# Side-chain changes in a minibinder against a Mycobacteroides DUF732 protein

The target is a DUF732 domain-containing protein from Mycobacteroides, possibly one domain of it.

Target sequence: MGLVTAGVLAVGVACAPPANADPIAEDFVATNGWRICVDLDALPNFNGIKAIQVALAQRGYNQEQRGEIILLSVTDQCQRHIPLLKAYVDSKAPQRQGRAA

The site is largely helical and mixes hydrophobic with charged side chains. It is approached by a helical minibinder of 92 residues.

Starting design: SIMEIIILEILDFLEQGGSPEAARIVLRVLRTLLEKTGSLEEFERAIQRALDNSKEELRKQGYSPKIVREFRRLMRGVLRAVREERRRRAAA

Backbone model:
């Protein structure tokens, strides 16, 4: 049964790591994703994203979980914020500042 | 980070009208592969293997041809981005 839960994953990754599928993050999105969207509507900028990151970190979510929660919440419920998320993630690539090299 | 590369590819896919369902499946697969591999090279190879088997496995699980096509398109985008990152690190 576990070998068929993720057909593409059956290519040698049948065992689920603790973060595989991450049902805790998906449950949070289903229950609380609307709050992510309300927060972004209220503060639709990088500081709004940072505040959400802090709040999720205080709930014990690690960096990857927080990224997944924000991505899935916006994807499911407030796609109007996709350009903001794209800009934010793009701004976190410090090597691009030295790209003139 | 590799997760940032994945997220950027997903966001671009969604902006181009890609299905949220395909994006969720891709994210789940890539998170698992990232956690089970210890290097970018291993991750790249794992993506390629997942792509090679994806048509049969996703259809077996009942996903529509549209979702299968979208999954494969997004995974190829991620694979391309990972290959570019490998080249950049090798040149550094």
């Amino acid at each position: 049964m576990g070998l068929v839960t993720a057909g593409v994953l059956a290519v040698g990754v049948a065992c689920a790591p603790p973060a595989n599928a991450d049902p805790i993050a998906e449950d949070f999105v289903a229950t609380n994703g609307w709050r992510i969207c309300v927060d972004l509507d209220a503060l639709p900028n990088f500081n709004g994203i940072k505040a959400i990151q802090v709040a999720l970190a205080q709930r014990g979510y690690n960096q990857e979980q927080r990224g997944e929660i924000i991505l899935l919440s916006v994807t499911d419920q407030c796609q109007r914020h996709i350009p903001l998320l794209k800009a934010y993630v793009d701004s976190k690539a410090p090597q691009r500042q030295g790209r003139a090299a | 980070s590799i997760m940032e590369i994945i997220i950027l590819e997903i966001l671009d896919f969604l902006e181009q009208g890609g299905s949220p369902e395909a994006a969720r499946i891709v994210l789940r697969v890539l998170r698992t592969l990232l956690e089970k591999t210890g290097s970018l090279e291993e991750f790249e190879r794992a993506i390629q293997r997942a792509l090679d088997n994806s048509k049969e496995e996703l259809r077996k699980q009942g996903y529509s041809p549209k979702i299968v096509r979208e999954f494969r398109r997004l995974m190829r985008g991620v694979l391309r981005a990972v290959r570019e990152e490998r080249r950049r690190r090798a040149a550094a």

At the outset, the binder's first helix lies against target Leu71, Ile82, Leu85, Lys86 and Val89, while its second presents arginines to target Asp22, Glu26, Glu64, Glu68 and Asp76. All structures and binding effects described here are computed rather than measured. Each step changes binder residues in the template, meaning the best design so far.

1. Arginine is put in place of Leu8, which rests on target Val89. The variant's predicted affinity is higher than the template's. Arg8 keeps that contact and adds a salt bridge to target Asp90 as the binder resettles. Arginine probably suits this spot because its aliphatic stem covers the valine while its tip reaches the acid. The variant becomes the template.

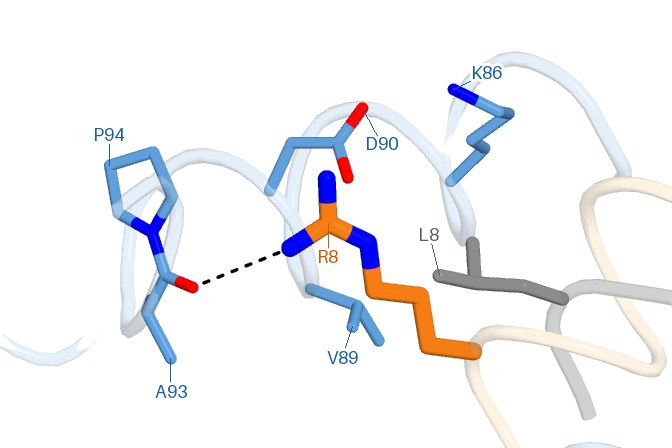
Arginine (orange) in place of Leu8 (gray), with target residues including Val89 and Asp90 in blue. Here and below, any dashes link polar atoms that lie close in one sampled model; the discussion ignores those that don't recur across predictions.

2. Leucine returns in place of Arg8, which contacts target Val89 and Asp90, and aspartate goes in place of Ile10, which lies on target Leu71. Predicted binding is greatly reduced, and the template stands. No reliable complex emerges. Since only position 10 differs from the starting design, a charge forced against the target leucine is a plausible cause, alongside the lost salt bridge.

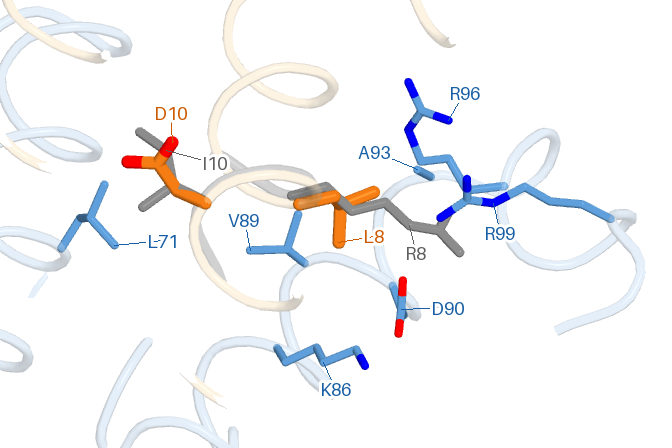
Leucine in place of Arg8 and aspartate in place of Ile10, with target Leu71, Val89 and Asp90.

3. Leucine is tried in place of Ile25, a second-helix residue without consistent target contact. The change is predicted to be roughly neutral and is not kept. Leu25 forms no lasting contact either, which probably explains the indifference.

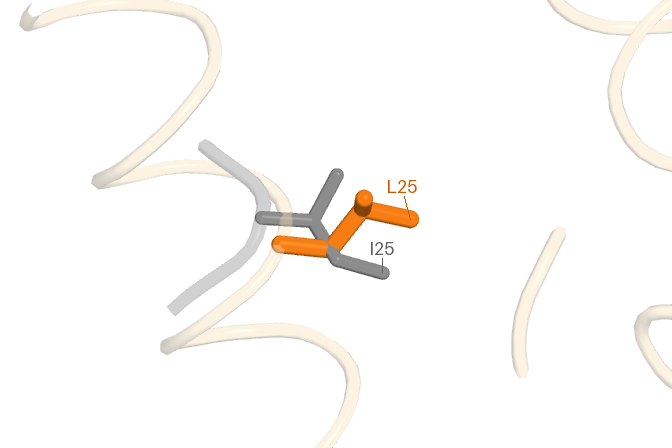
Leucine in place of Ile25, with no target residue near enough to draw.

4. Isoleucine goes in place of Leu27, which sits against target Leu72. Judged against the template, the modelled hold is much looser, and the change is dropped. Ile27 touches target Leu71 and Leu72, but the binder shifts and its Met3 leaves target Glu68. Branching next to the backbone may fit poorly here, even with hydrophobicity preserved.

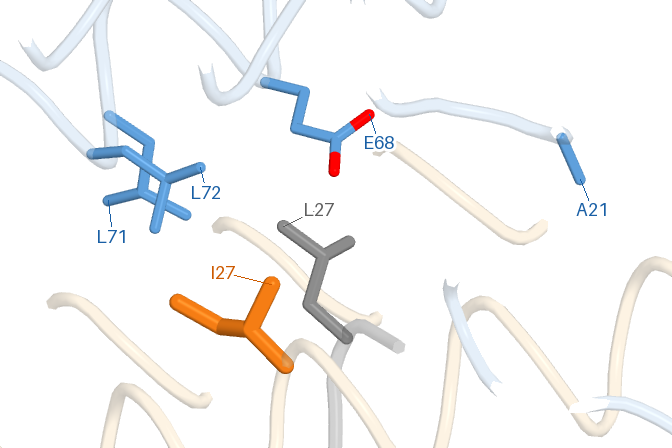
Isoleucine in place of Leu27, with target Glu68, Leu71 and Leu72.

5. Alanine is put in place of Arg31, which forms salt bridges with target Asp22, Glu64 and Glu68. The prediction is worse binding, so arginine stays. Ala31 only grazes target Glu68, suggesting that this acidic cluster needs a long, positively charged partner.

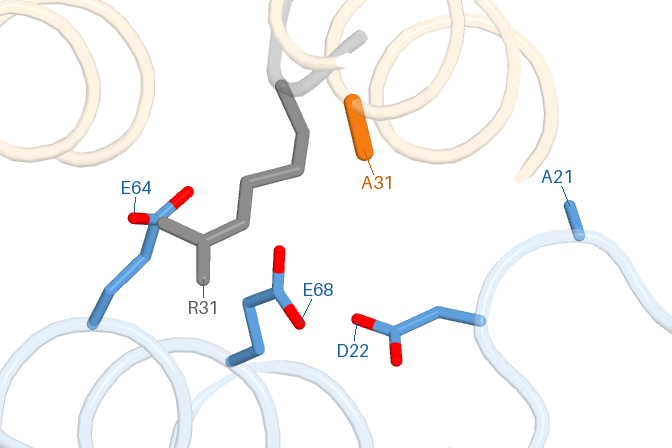
Alanine in place of Arg31, with target Asp22, Glu64 and Glu68.

6. This step combines methionine in place of Leu11, which nestles among target Leu71, Leu85, Lys86 and Val89, with aspartate in place of Asn53, which has no regular target partner. Carrying both, the binder is severely impaired in predicted binding, and neither is retained. It cannot be placed reliably on the target. Location makes position 11 the likelier cause, although this step does not separate the two.

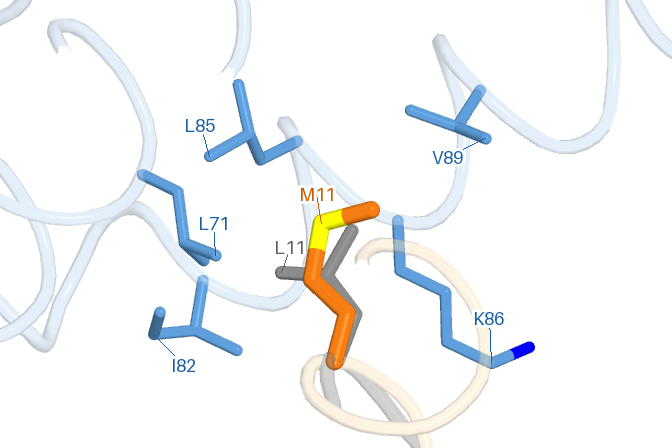
Methionine in place of Leu11, with target Leu71, Leu85, Lys86 and Val89.

7. Phenylalanine alone goes in place of Leu11, in the same hollow between target Leu71 and Val89. Computed affinity is far lower than that of the template, which is kept. No dependable binding arrangement is found. The rigid ring, though hydrophobic, may be too bulky for the space leucine fills.

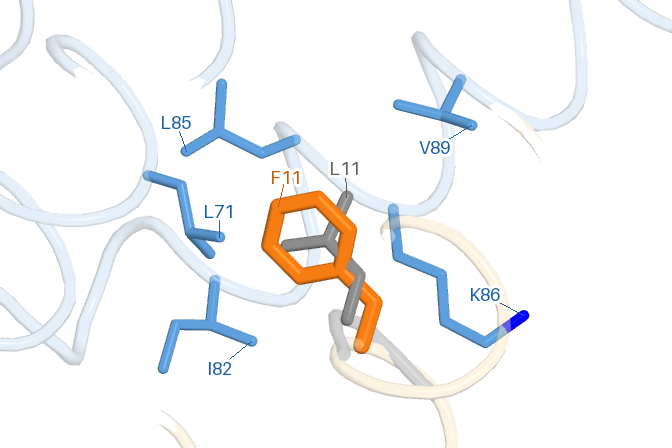
Phenylalanine in place of Leu11, with target Leu71, Leu85 and Val89.

8. Asparagine is tried in place of Leu11, again facing target Leu71, Leu85, Lys86 and Val89. Predicted binding is sharply reduced, and leucine stays. The complex is again too uncertain to yield contacts. Asparagine is close to leucine in size but polar, so the replacements together suggest that this position needs both leucine's shape and its nonpolar character.

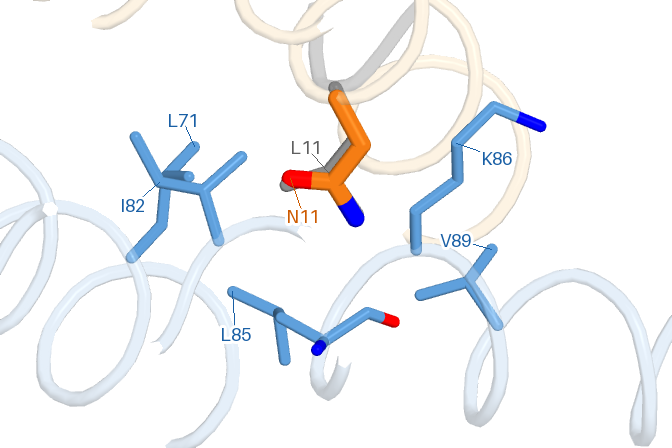
Asparagine in place of Leu11, with target Leu71, Leu85 and Val89.

9. Tryptophan goes in place of Arg24, which pairs with target Asp76, and glutamate in place of Arg28, which touches target Ala21 and pairs with target Glu26. The combination is predicted to be highly detrimental and is discarded. No trustworthy placement results. Lost salt bridges, added bulk and repulsion between acids could each contribute, and their shares cannot be separated.

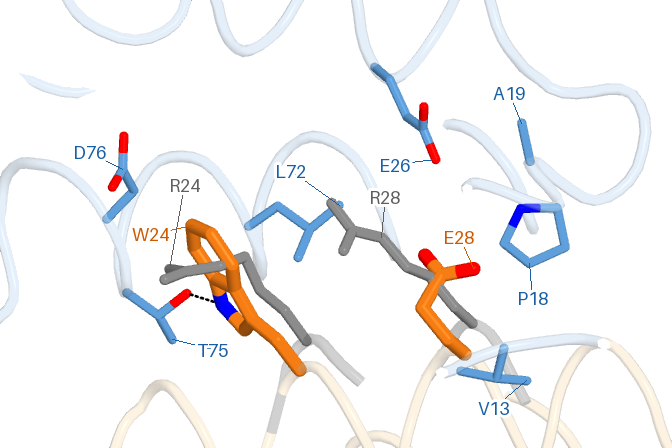
Tryptophan in place of Arg24 and glutamate in place of Arg28, with target Glu26 and Asp76.

10. Valine is put in place of Ile7, which lies over target Gly67 and Leu71. The modelled hold is far looser than the template's, so isoleucine remains. Val7 keeps target Leu71 but loses the glycine. The binder moves, its Met3 leaving target Glu68 while its Ile25 and Arg28 meet target Val8. Isoleucine's extra carbon probably fills the space above the glycine, which has no side chain.

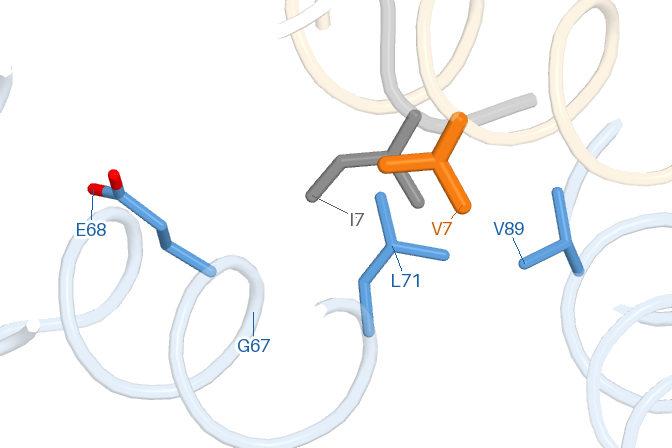
Valine in place of Ile7, with target Gly67 and Leu71.

11. Aspartate goes in place of Glu4, which hydrogen-bonds to target Gln63. The prediction shows little difference, and the template stands. The shorter acid only brushes target Gln63 and Val89, implying that the hydrogen bond is worth little.

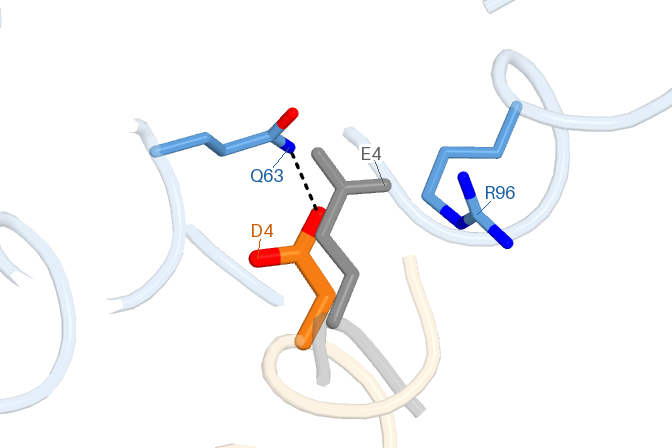
Aspartate in place of Glu4, with target Gln63 and Arg96.

12. Leucine is tried in place of Ala50, a third-helix residue that skims target Ala14. With this change, the binder is essentially unchanged in predicted binding, and alanine is kept. Leu50 finds no stable partner, so the position appears to lie outside the working interface.

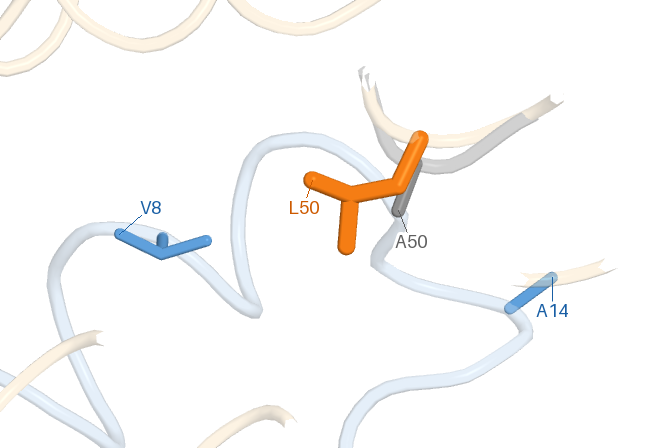
Leucine in place of Ala50, with target Val8 and Ala14.

13. Leucine is put in place of Glu15, which in the template leans on target Lys86 without a salt bridge. Expected affinity is higher, and the variant becomes the template. Leu15 contacts target Ile82, Pro83 and Lys86, and binder Glu57 now reaches target Ala10. Leucine probably matches this largely nonpolar patch better than an acid does, extending the first helix's hydrophobic face.

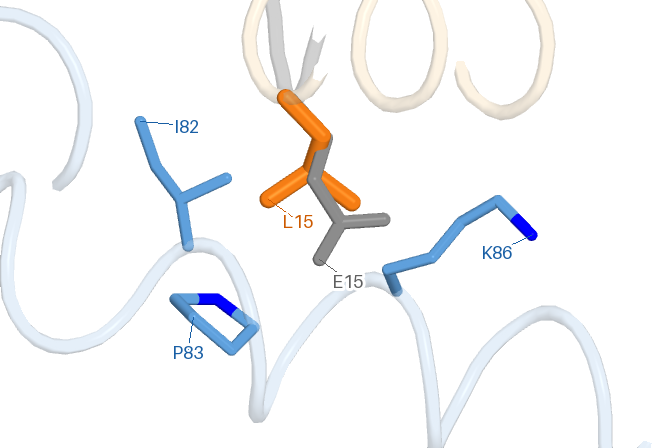
Leucine in place of Glu15, with target Ile82, Pro83 and Lys86.

14. Valine goes in place of Arg28, which lies against target Glu26 in a salt bridge. Predicted binding is reduced, and the change is dropped. Val28 touches target Asn20 instead, a contact that apparently does not compensate for the lost charge pair.

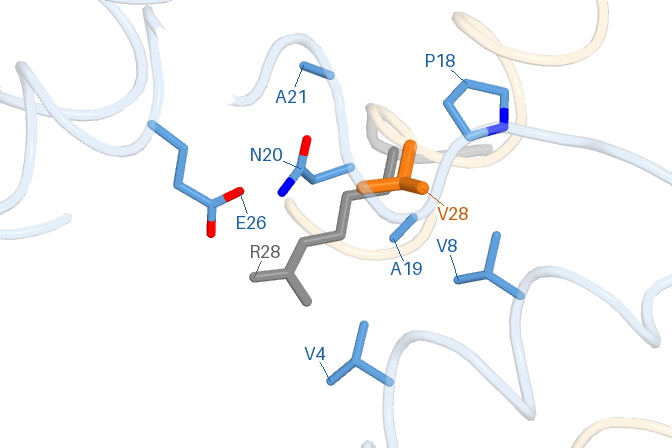
Valine in place of Arg28, with target Asn20 and Glu26.

15. Aspartate is tried in place of Gly77, a fourth-helix residue with no persistent target contact. The change is computed to be about neutral and is not adopted. Asp77 likewise engages nothing on the target, so its charge presumably matters little.

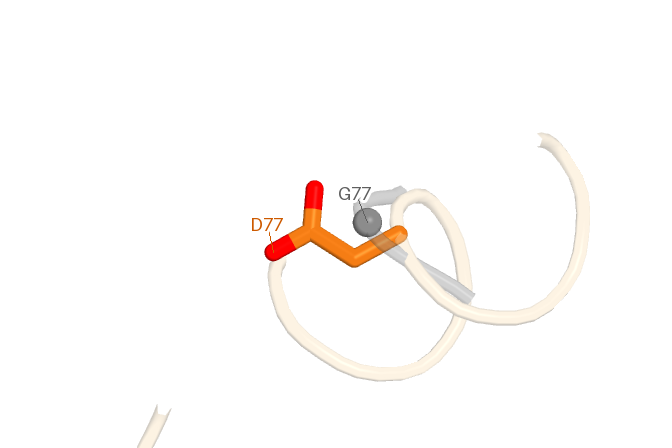
Aspartate in place of Gly77, with no target residue near enough to draw.

16. Lysine goes in place of Asp12, which forms a salt bridge with target Lys86, and asparagine in place of Arg28, the partner of target Glu26. Against the template, the predicted hold is much looser, and neither change is kept. Both new residues make only glancing contacts, and binder Leu11 loses target Val89, although binder Arg24 picks up target Glu26. Breaking both charge pairs is the likely cause, but neither change is tested alone.

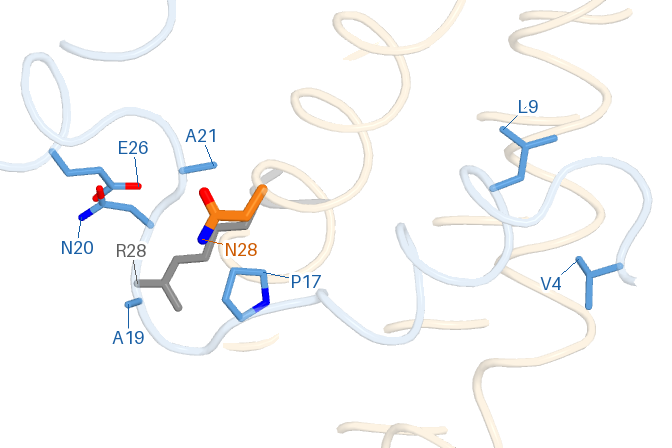
Asparagine in place of Arg28, with target Pro17, Asn20 and Glu26.

17. Tyrosine is put in place of Phe71, which lightly touches target Val11. The prediction is no real difference, so the template stays. Tyr71 holds no regular contact, while binder Arg28 gains target Pro17 and binder Glu57 loses target Ala10. These peripheral contacts seem to count for little.

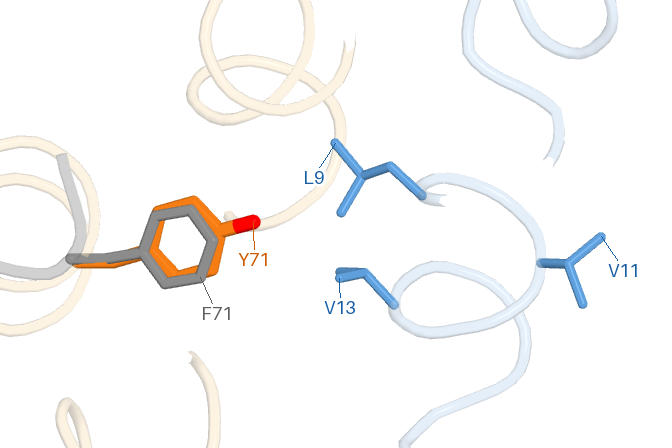
Tyrosine in place of Phe71, with target Leu9, Val11 and Val13.

18. Isoleucine goes in place of Glu4, which hydrogen-bonds to target Gln63, and arginine in place of Glu35, which has no settled target contact. Carrying both, the binder is greatly improved in predicted binding and becomes the template. Ile4 lies against target Val89, Lys92 and Ala93, while Arg35 remains unengaged. As the binder shifts, its Ile5 meets target Pro94, and its Arg8 touches target Ala93 and hydrogen-bonds to the backbone of that proline. The contacts point to nonpolar packing that extends the interface onto the target's loop, but an effect of the charge reversal at position 35 cannot be excluded.

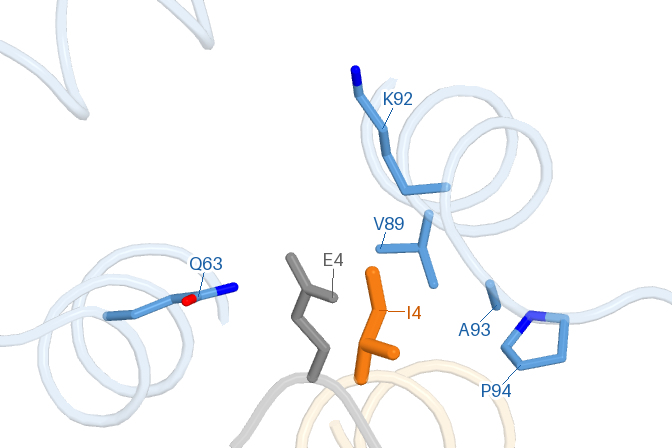
Isoleucine in place of Glu4, with target Gln63, Val89, Lys92, Ala93 and Pro94.

This variant is the best design overall, carrying Ile4, Arg8, Leu15 and Arg35. It is predicted to bind far better than the starting design, and its interface is modelled with confidence.

Final design: SIMIIIIREILDFLLQGGSPEAARIVLRVLRTLLRKTGSLEEFERAIQRALDNSKEELRKQGYSPKIVREFRRLMRGVLRAVREERRRRAAA

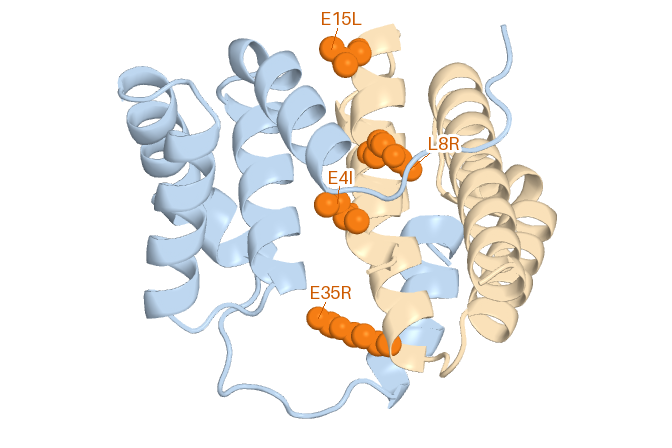
The whole final complex, with the target pale blue, the binder pale orange and side chains differing from the start as orange spheres.

The predictions favor a closely fitted hydrophobic core, with binder Ile7 over target Gly67 and Leu71, binder Leu11 among target Leu71, Leu85, Lys86 and Val89, and binder Leu27 on target Leu72. They also favor extending the first helix's nonpolar face at both ends, with leucine at position 15 and, on the evidence of a paired change, isoleucine at position 4. Arginine is preferred at binder position 8, beside target Val89 and the adjoining loop, and at positions 28 and 31, opposite target Glu26 and Glu68. Binder Ile10, Asp12 and Arg24 appear worth keeping, although each is changed only in combination.

The predictions argue against reshaping the core, even conservatively, making it polar, or removing the positive charges that face the target's acids. The changes tried at binder positions 25, 50, 71 and 77, away from the main interface, offer no predicted gain.